A lysine stands in a loop beside a hydrophobic patch on the target, an anti-sigma factor antagonist from a Phycisphaerae bacterium. A 90-residue minibinder is modelled against this site. Every structure and binding effect described here is computed, not measured.

Target sequence: MAETRSPLTVTNHKDIAVVEFRESKILDELNILQIQQSLNELITSRDRCKILLDFANVEHLTSAALGMLINVNNSIRSQNGQLRLASIRPQLLEVFTITKLNKLFRILPTREEALASFE

Starting binder: SEEEEESEDEKEARVVLFMARVFDEIARQDPALLRALDSGDPEAFKRLFSYYRSRPDEFGGSAREALREFSEEELPELNRRARRAFRILQ

Predicted starting complex, target first:
């Protein structure tokens, strides 16, 4: 489990790491770097990781944060892991469509649906 | 062909995100350019491309090269998408 100063809250659902974000706005480069580092540690600590990013608490993202998600996806795929994104708010979902990130990520409406989608 | 399709989709996504980040810089340094782009000024696109050329590509080094693969007819649409993404992400 992450400590109170981590940018992430991580809980386990079987072999799936369920990740929540402590901040509702993922805007500045320092916060993004901290998130990426925490995710990379999680990814490397698991064999064929299964990671669910639950965006229920996230109200705002930047283009840099979206770029960070691409890097995380590539790291997960390079070790034959699986990534799911869940609970993305409608305004933010529009950005995924506009950028065609919706074709790179497996996005599900709810945490429960994302959990069920892991193979 | 997940690997090949994902490579092309990833390339396009990186280009649009790269362009969106360039709009963030333009908004700070040259907001008149944003207005000119909205009005369809063809000279504005030349200025926009100078920003693309001057900025490092932190997404794997291929975004500027990928821009050359898009036709002149595709570039206004890509810029419009990037501008819209930029506005939503502020």
């Amino acid at each position: 489990m992450a400590e109170t100063r981590s940018p992430l809250t991580v809980t386990n659902h079987k072999d799936i790491a369920v990740v929540e974000f402590r901040e509702s706005k993922i805007l500045d480069e320092l916060n993004i770097l901290q998130i990426q580092q925490s995710l990379n540690e999680l990814i490397t600590s698991r064999d064929r990781c299964k990671i669910l990013l639950d965006f229920a608490n996230v109200e705002h993202l930047t283009s840099a944060a979206l770029g960070m998600l691409i890097n995380v996806n590539n790291s997960i795929r390079s070790q034959n892991g699986q990534l799911r994104l869940a609970s993305i708010r409608p305004q933010l979902l529009e950005v995924f469509t506009i950028t065609k990130l919706n074709k790179l990520f497996r996005i599900l409406p709810t945490r429960e649906e994302a959990l069920a989608s892991f193979e | 062909s997940e690997e090949e399709e994902e490579s092309e989709d990833e390339k396009e996504a990186r280009v649009v995100l790269f362009m969106a980040r360039v709009f963030d810089e333009i908004a700070r340094q040259d907001p008149a350019l944003l207005r000119a782009l909205d009005s369809g000024d063809p000279e504005a696109f030349k200025r926009l491309f100078s920003y693309y050329r001057s900025r490092p590509d932190e997404f794997g080094g291929s975004a500027r090269e990928a821009l050359r693969e898009f036709s002149e007819e595709e570039l206004p649409e890509l810029n419009r998408r990037a501008r819209r993404a930029f506005r939503i992400l502020q």

That lysine is K100, and the patch includes target L66, I70, V95, I98, L101 and L104. The binder meets them mainly through helices 1 and 5. Each step mutates the running best, initially the starting binder, and only improvements carry forward.

## Step 1: Positions 20, 81 and 84

Mutant A20->S, R81->W, R84->K; predicted target binding is greatly diminished. Originally, binder R81 hydrogen-bonds to the backbone of target I98, binder R84 forms a salt bridge with target E94, and binder A20 grazes target S63. The variant cannot be placed reliably. Disrupting the arginine contacts is a plausible cause, but no mutation is isolated.

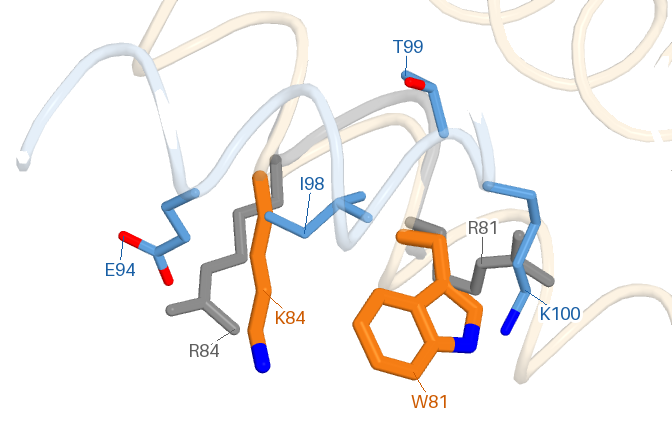
R81->W and R84->K near target E94, I98 and K100, with old side chains gray, new ones orange and target residues blue. The close-ups each come from a single predicted structure, whose polar contacts are dashed; only those that persist from model to model count as bonds in the text.

## Step 2: Position 28

The model says R28->P leaves the interface essentially intact, and the mutation is not kept. Neither side chain holds a steady target contact. Binder R21 loses its packing against target S63, at no evident cost.

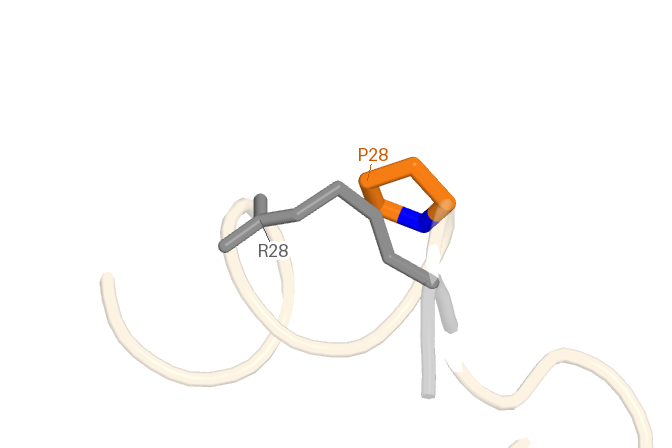
R28->P, with no target residue near enough to draw.

## Step 3: Position 10

The E10->Q variant's predicted engagement with the target remains steady, so the running best stands. Both side chains lie against target I70 and L104 and hydrogen-bond to N74. The negative charge appears dispensable in this pose.

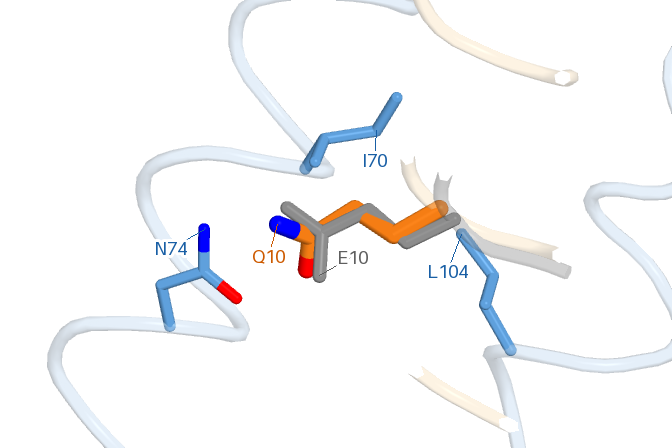
E10->Q beside target I70, N74 and L104.

## Step 4: Position 13

Mutant A13->W; predicted binding is diminished. Tryptophan keeps alanine's contact with target L101 and reaches I70, but binder E10, a turn away, loses its contacts with target I70, N74 and L104. The large ring probably crowds out its neighbour.

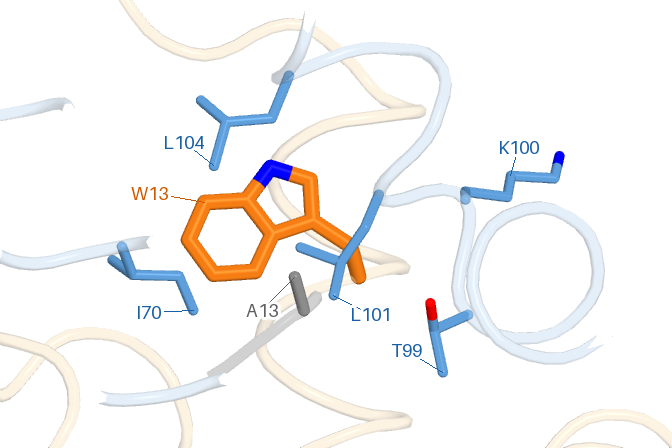
A13->W among target I70, L101 and L104.

## Step 5: Positions 12, 81 and 85

The model says E12->G, R81->M and A85->G severely weaken the interface. No dependable pose emerges. The mutations remove the side chains that pair with target K100 and bond to the I98 backbone, while binder A85 had only light contacts. Two glycines may also loosen the helices.

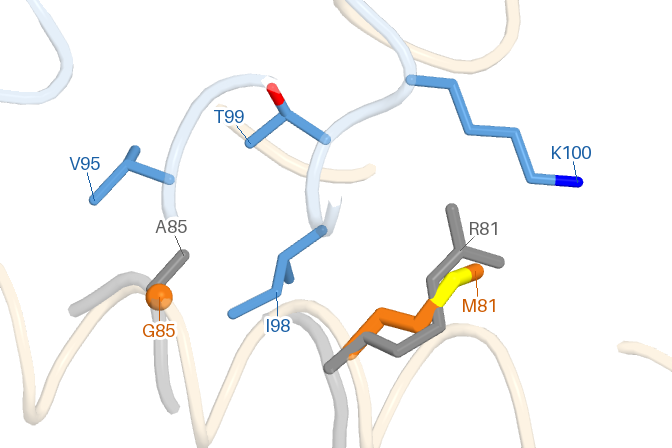
R81->M and A85->G near target V95, I98 and T99.

## Step 6: Positions 9, 16 and 21

With D9->E, V16->A and R21->M, predicted engagement fades sharply. Binder positions 9 and 16 still touch target K103 and T99, respectively. Methionine keeps target S63 but loses A64, and the salt bridge from binder E12 to target K100 disappears. This step alone cannot apportion the damage.

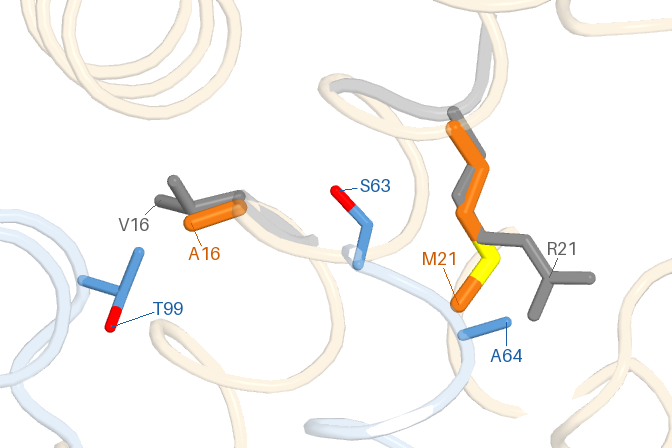
R21->M and V16->A with target S63, A64 and T99.

## Step 7: Positions 13, 21 and 88

Mutant A13->F, R21->M, I88->L; predicted binding is much diminished. The original residues meet target L101, S63/A64 and E94/V95, respectively, but the variant's placement is uncertain. Crowding at position 13 would fit step 4, though the other mutations may contribute.

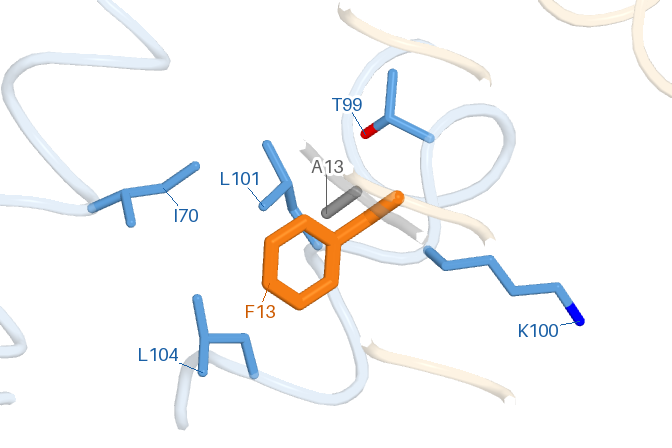
A13->F facing target I70, L101 and L104.

## Step 8: Positions 10, 59 and 81

The model says E10->D, F59->S and R81->F greatly weaken the interface, leaving no trustworthy pose. Aspartate may fall short of target N74, serine lacks the ring that covers target G67, and phenylalanine cannot reproduce arginine's hydrogen bond to target I98. Any of these could matter.

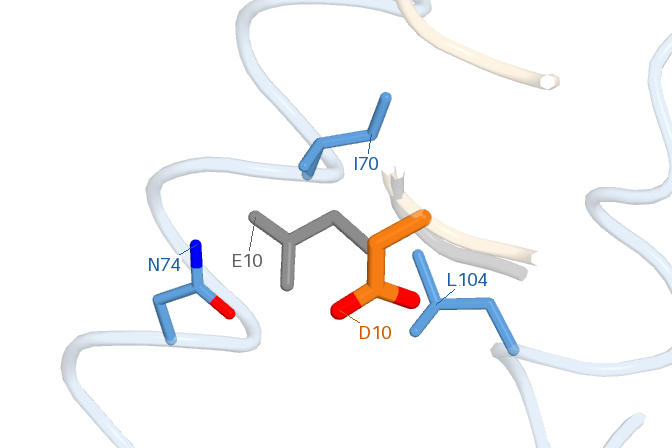
E10->D near target I70, N74 and L104.

## Step 9: Positions 6, 21 and 81

The E6->F, R21->Q, R81->W variant's engagement is expected to fade steeply. Phenylalanine trades a salt bridge with target R77 for packing against R77 and L104. Glutamine only brushes target S63 and A64, and tryptophan skims I98 without the backbone hydrogen bond. The added aromatic surface apparently fails to repay these losses.

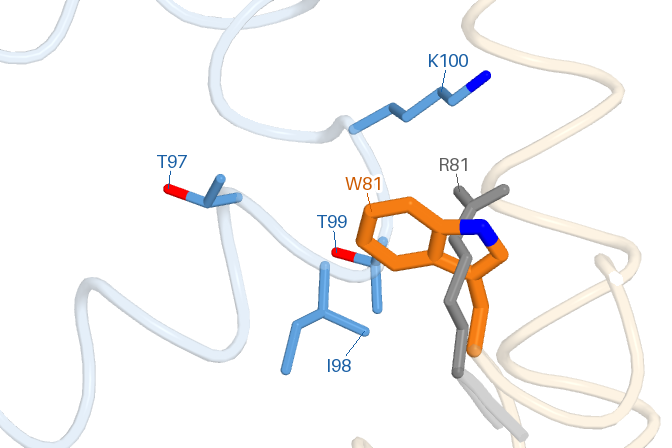
R81->W beside target I98, T99 and K100.

## Step 10: Positions 17, 20 and 89

Mutant L17->M, A20->K, L89->Y; computed binding is heavily diminished. In the running best, both leucines meet target S63 and L66, and binder L89 also rests against target L61, T62 and V95. Longer or bulkier residues may overfill this region, but there is no reliable pose to check.

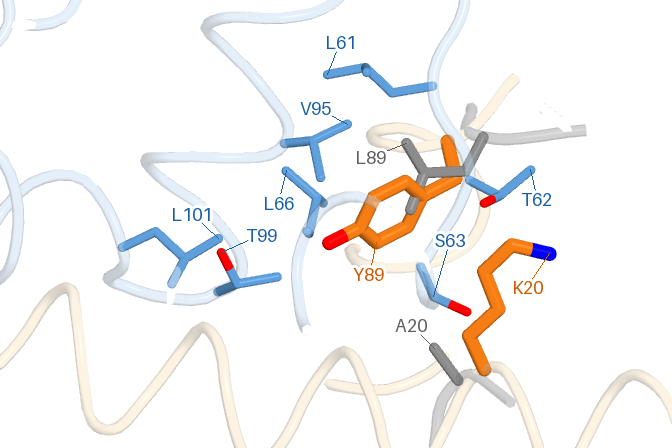
L89->Y and A20->K, laid onto the earlier design's pose, near target L61, S63, L66 and V95.

## Step 11: Position 90

The model says Q90->K leaves the interface about as strong as before, and it is not carried forward. A glancing contact with target H60 becomes a backbone hydrogen bond, which seems to add little at the end of the chain.

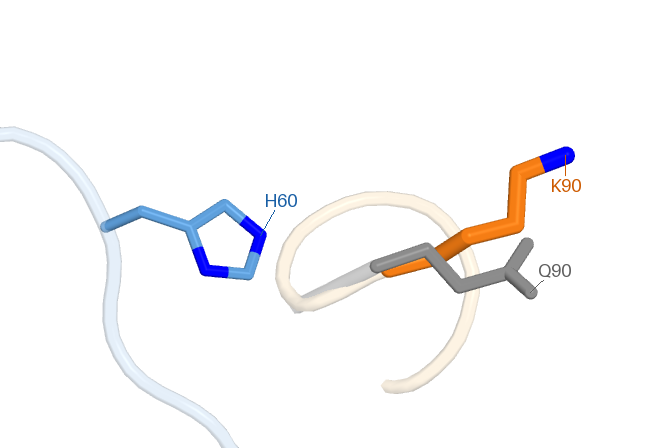
Q90->K next to target H60.

## Step 12: Position 16

The V16->A variant's predicted engagement fades sharply. Alanine still touches target T99, but binder E12 loses its salt bridge to target K100, and binder R21 its packing against target S63. Valine's branched side chain may help seat helix 1. This mutation alone could account for step 6.

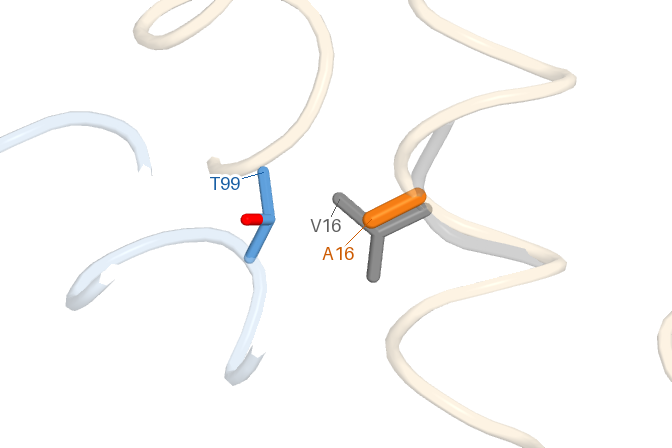
V16->A against target T99.

## Step 13: Positions 9, 13 and 90

Mutant D9->E, A13->M, Q90->L; predicted binding is greatly diminished. Beforehand, binder D9 meets target K103 and binder A13 meets target L101; afterwards the pose is unresolved. Enlarging position 13 is again a suspect, although it is not isolated here.

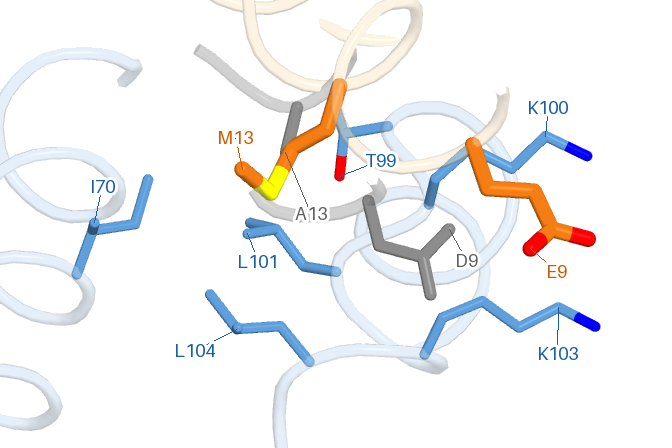
A13->M and D9->E near target L101, K103 and L104.

## Step 14: Positions 14, 59 and 88

The model says R14->A, F59->T and I88->Y badly weaken the interface. Tyrosine keeps target E94 and V95 and adds I98, but alanine scarcely reaches target I70 and threonine loses G67. The thinner coverage around G67 and I70 may outweigh anything tyrosine offers.

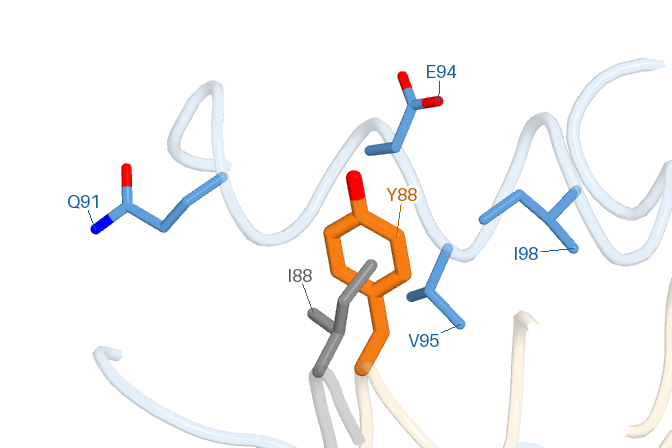
I88->Y beside target E94, V95 and I98.

## Step 15: Positions 9, 10 and 12

With D9->E, E10->P and E12->T, predicted engagement falls steeply, and the binder has no convincing placement. The glutamates that bond to target N74 and K100 are both gone, and proline may distort this part of helix 1.

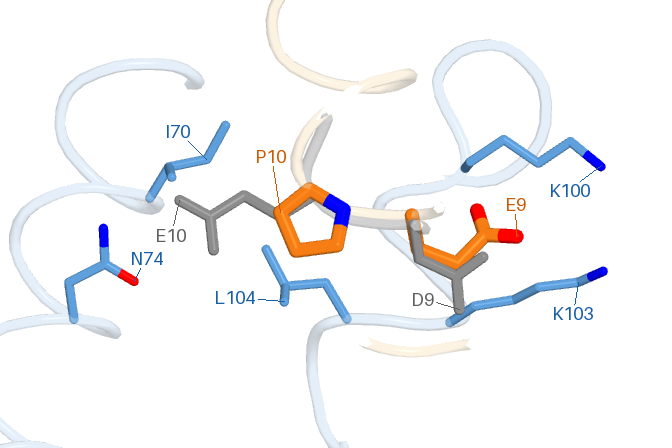
E10->P and D9->E near target N74, K103 and L104.

## Step 16: Position 17

Mutant L17->V; predicted binding is greatly enhanced, and this becomes the running best. Valine keeps target L66 and L101, gives up S63, and gains I70 and T99. Binder A13 now reaches target L104, and binder F59 reaches target I70. Binder E10 exchanges target I70 and N74 for a salt bridge with R77, while binder L89 loses target L66. The shorter side chain plausibly lets helix 1 settle better onto the hydrophobic patch.

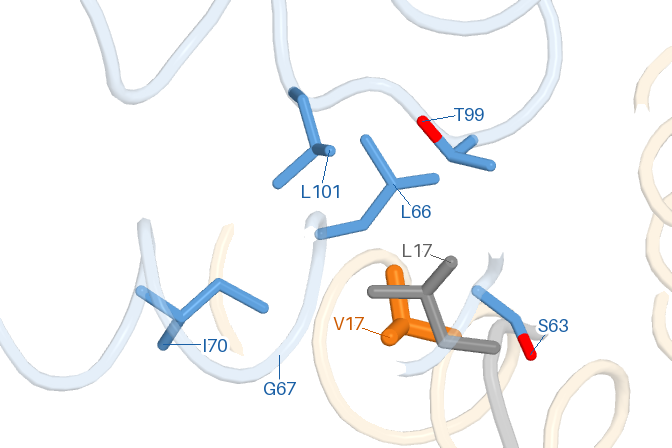
L17->V among target L66, I70, T99 and L101.

## Step 17: Positions 2, 6 and 39

The model says E2->I, E6->L and S39->R strengthen the interface, and all three join V17 in the running best. None of these positions contacts the target steadily, just before or after the change. Elsewhere, binder R21, R81 and L89 lose packing against target A64, K100 and S63, respectively. The contacts do not explain the gain.

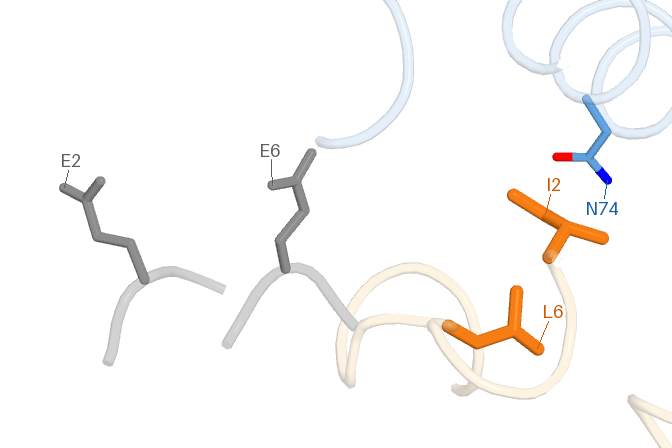
E2->I and E6->L near target N74, with the old binder laid onto the new pose.

## Step 18: Positions 2, 12 and 17

The I2->S, E12->Q, V17->M variant's predicted engagement fades sharply, so it is dropped. Glutamine reduces the salt bridge with target K100 to a hydrogen bond. Methionine adds target S63 and L101, and some packing returns elsewhere, but binder A13, R14 and F59 lose target L104, I70 and N71, respectively. The longer side chain may undo valine's fit, though the lost charge could also be responsible.

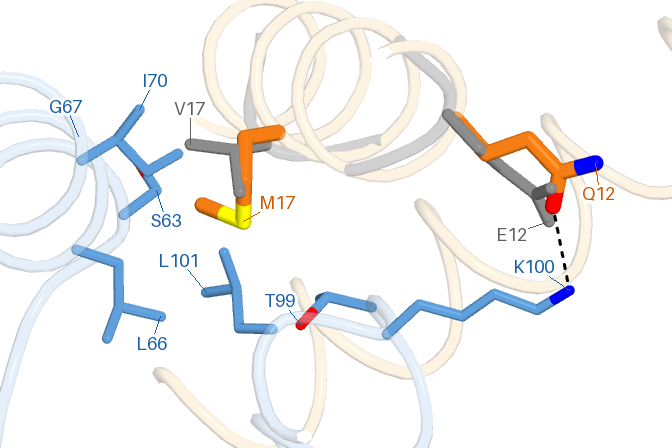
V17->M and E12->Q with target L66, I70, K100 and L101.

## The resulting design

The overall best carries E2->I, E6->L, L17->V and S39->R. It has a confidently modelled interface and is predicted to bind far better than the start.

Final binder: SIEEELSEDEKEARVVVFMARVFDEIARQDPALLRALDRGDPEAFKRLFSYYRSRPDEFGGSAREALREFSEEELPELNRRARRAFRILQ

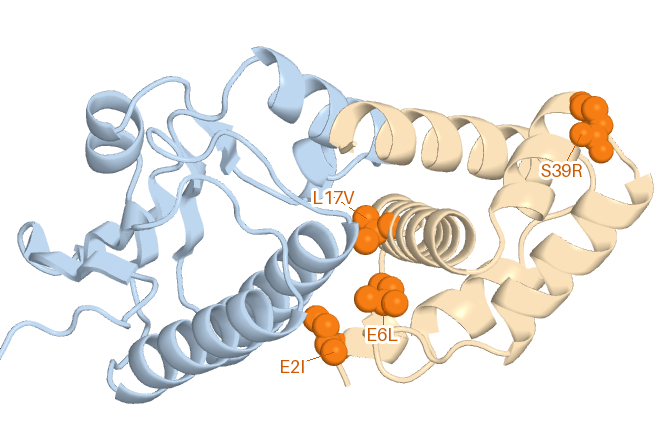
The final complex, with the target pale blue, the binder pale orange and side chains that differ from the start as orange spheres.

## What this target wants

The predictions favor compact hydrophobic residues along binder helix 1: valine at 17 against target L66, I70 and T99, valine at 16 against T99, and alanine at 13 against L104. Single mutations support all three. Size appears to need matching, since valine outperforms leucine at 17 but also outperforms alanine at 16.

Around this core, the favored design pairs binder D9 and E12 with target K100, binder E10 with target R77, and binder R84 with target E94. Binder R81 donates a hydrogen bond to the target I98 backbone. The ring of binder F59 covers target G67, I70 and N71, while the binder's aliphatic I88 and L89 meet target V95. Support for these choices is less direct, resting on modelled contacts and combined mutations.

The predictions argue against bulk at 13 and trimming at 16. More tentatively, they disfavor methionine at 17, small polar residues at 59, glycine or proline within the contacting stretches of helix, and replacement of binder E12 or R81.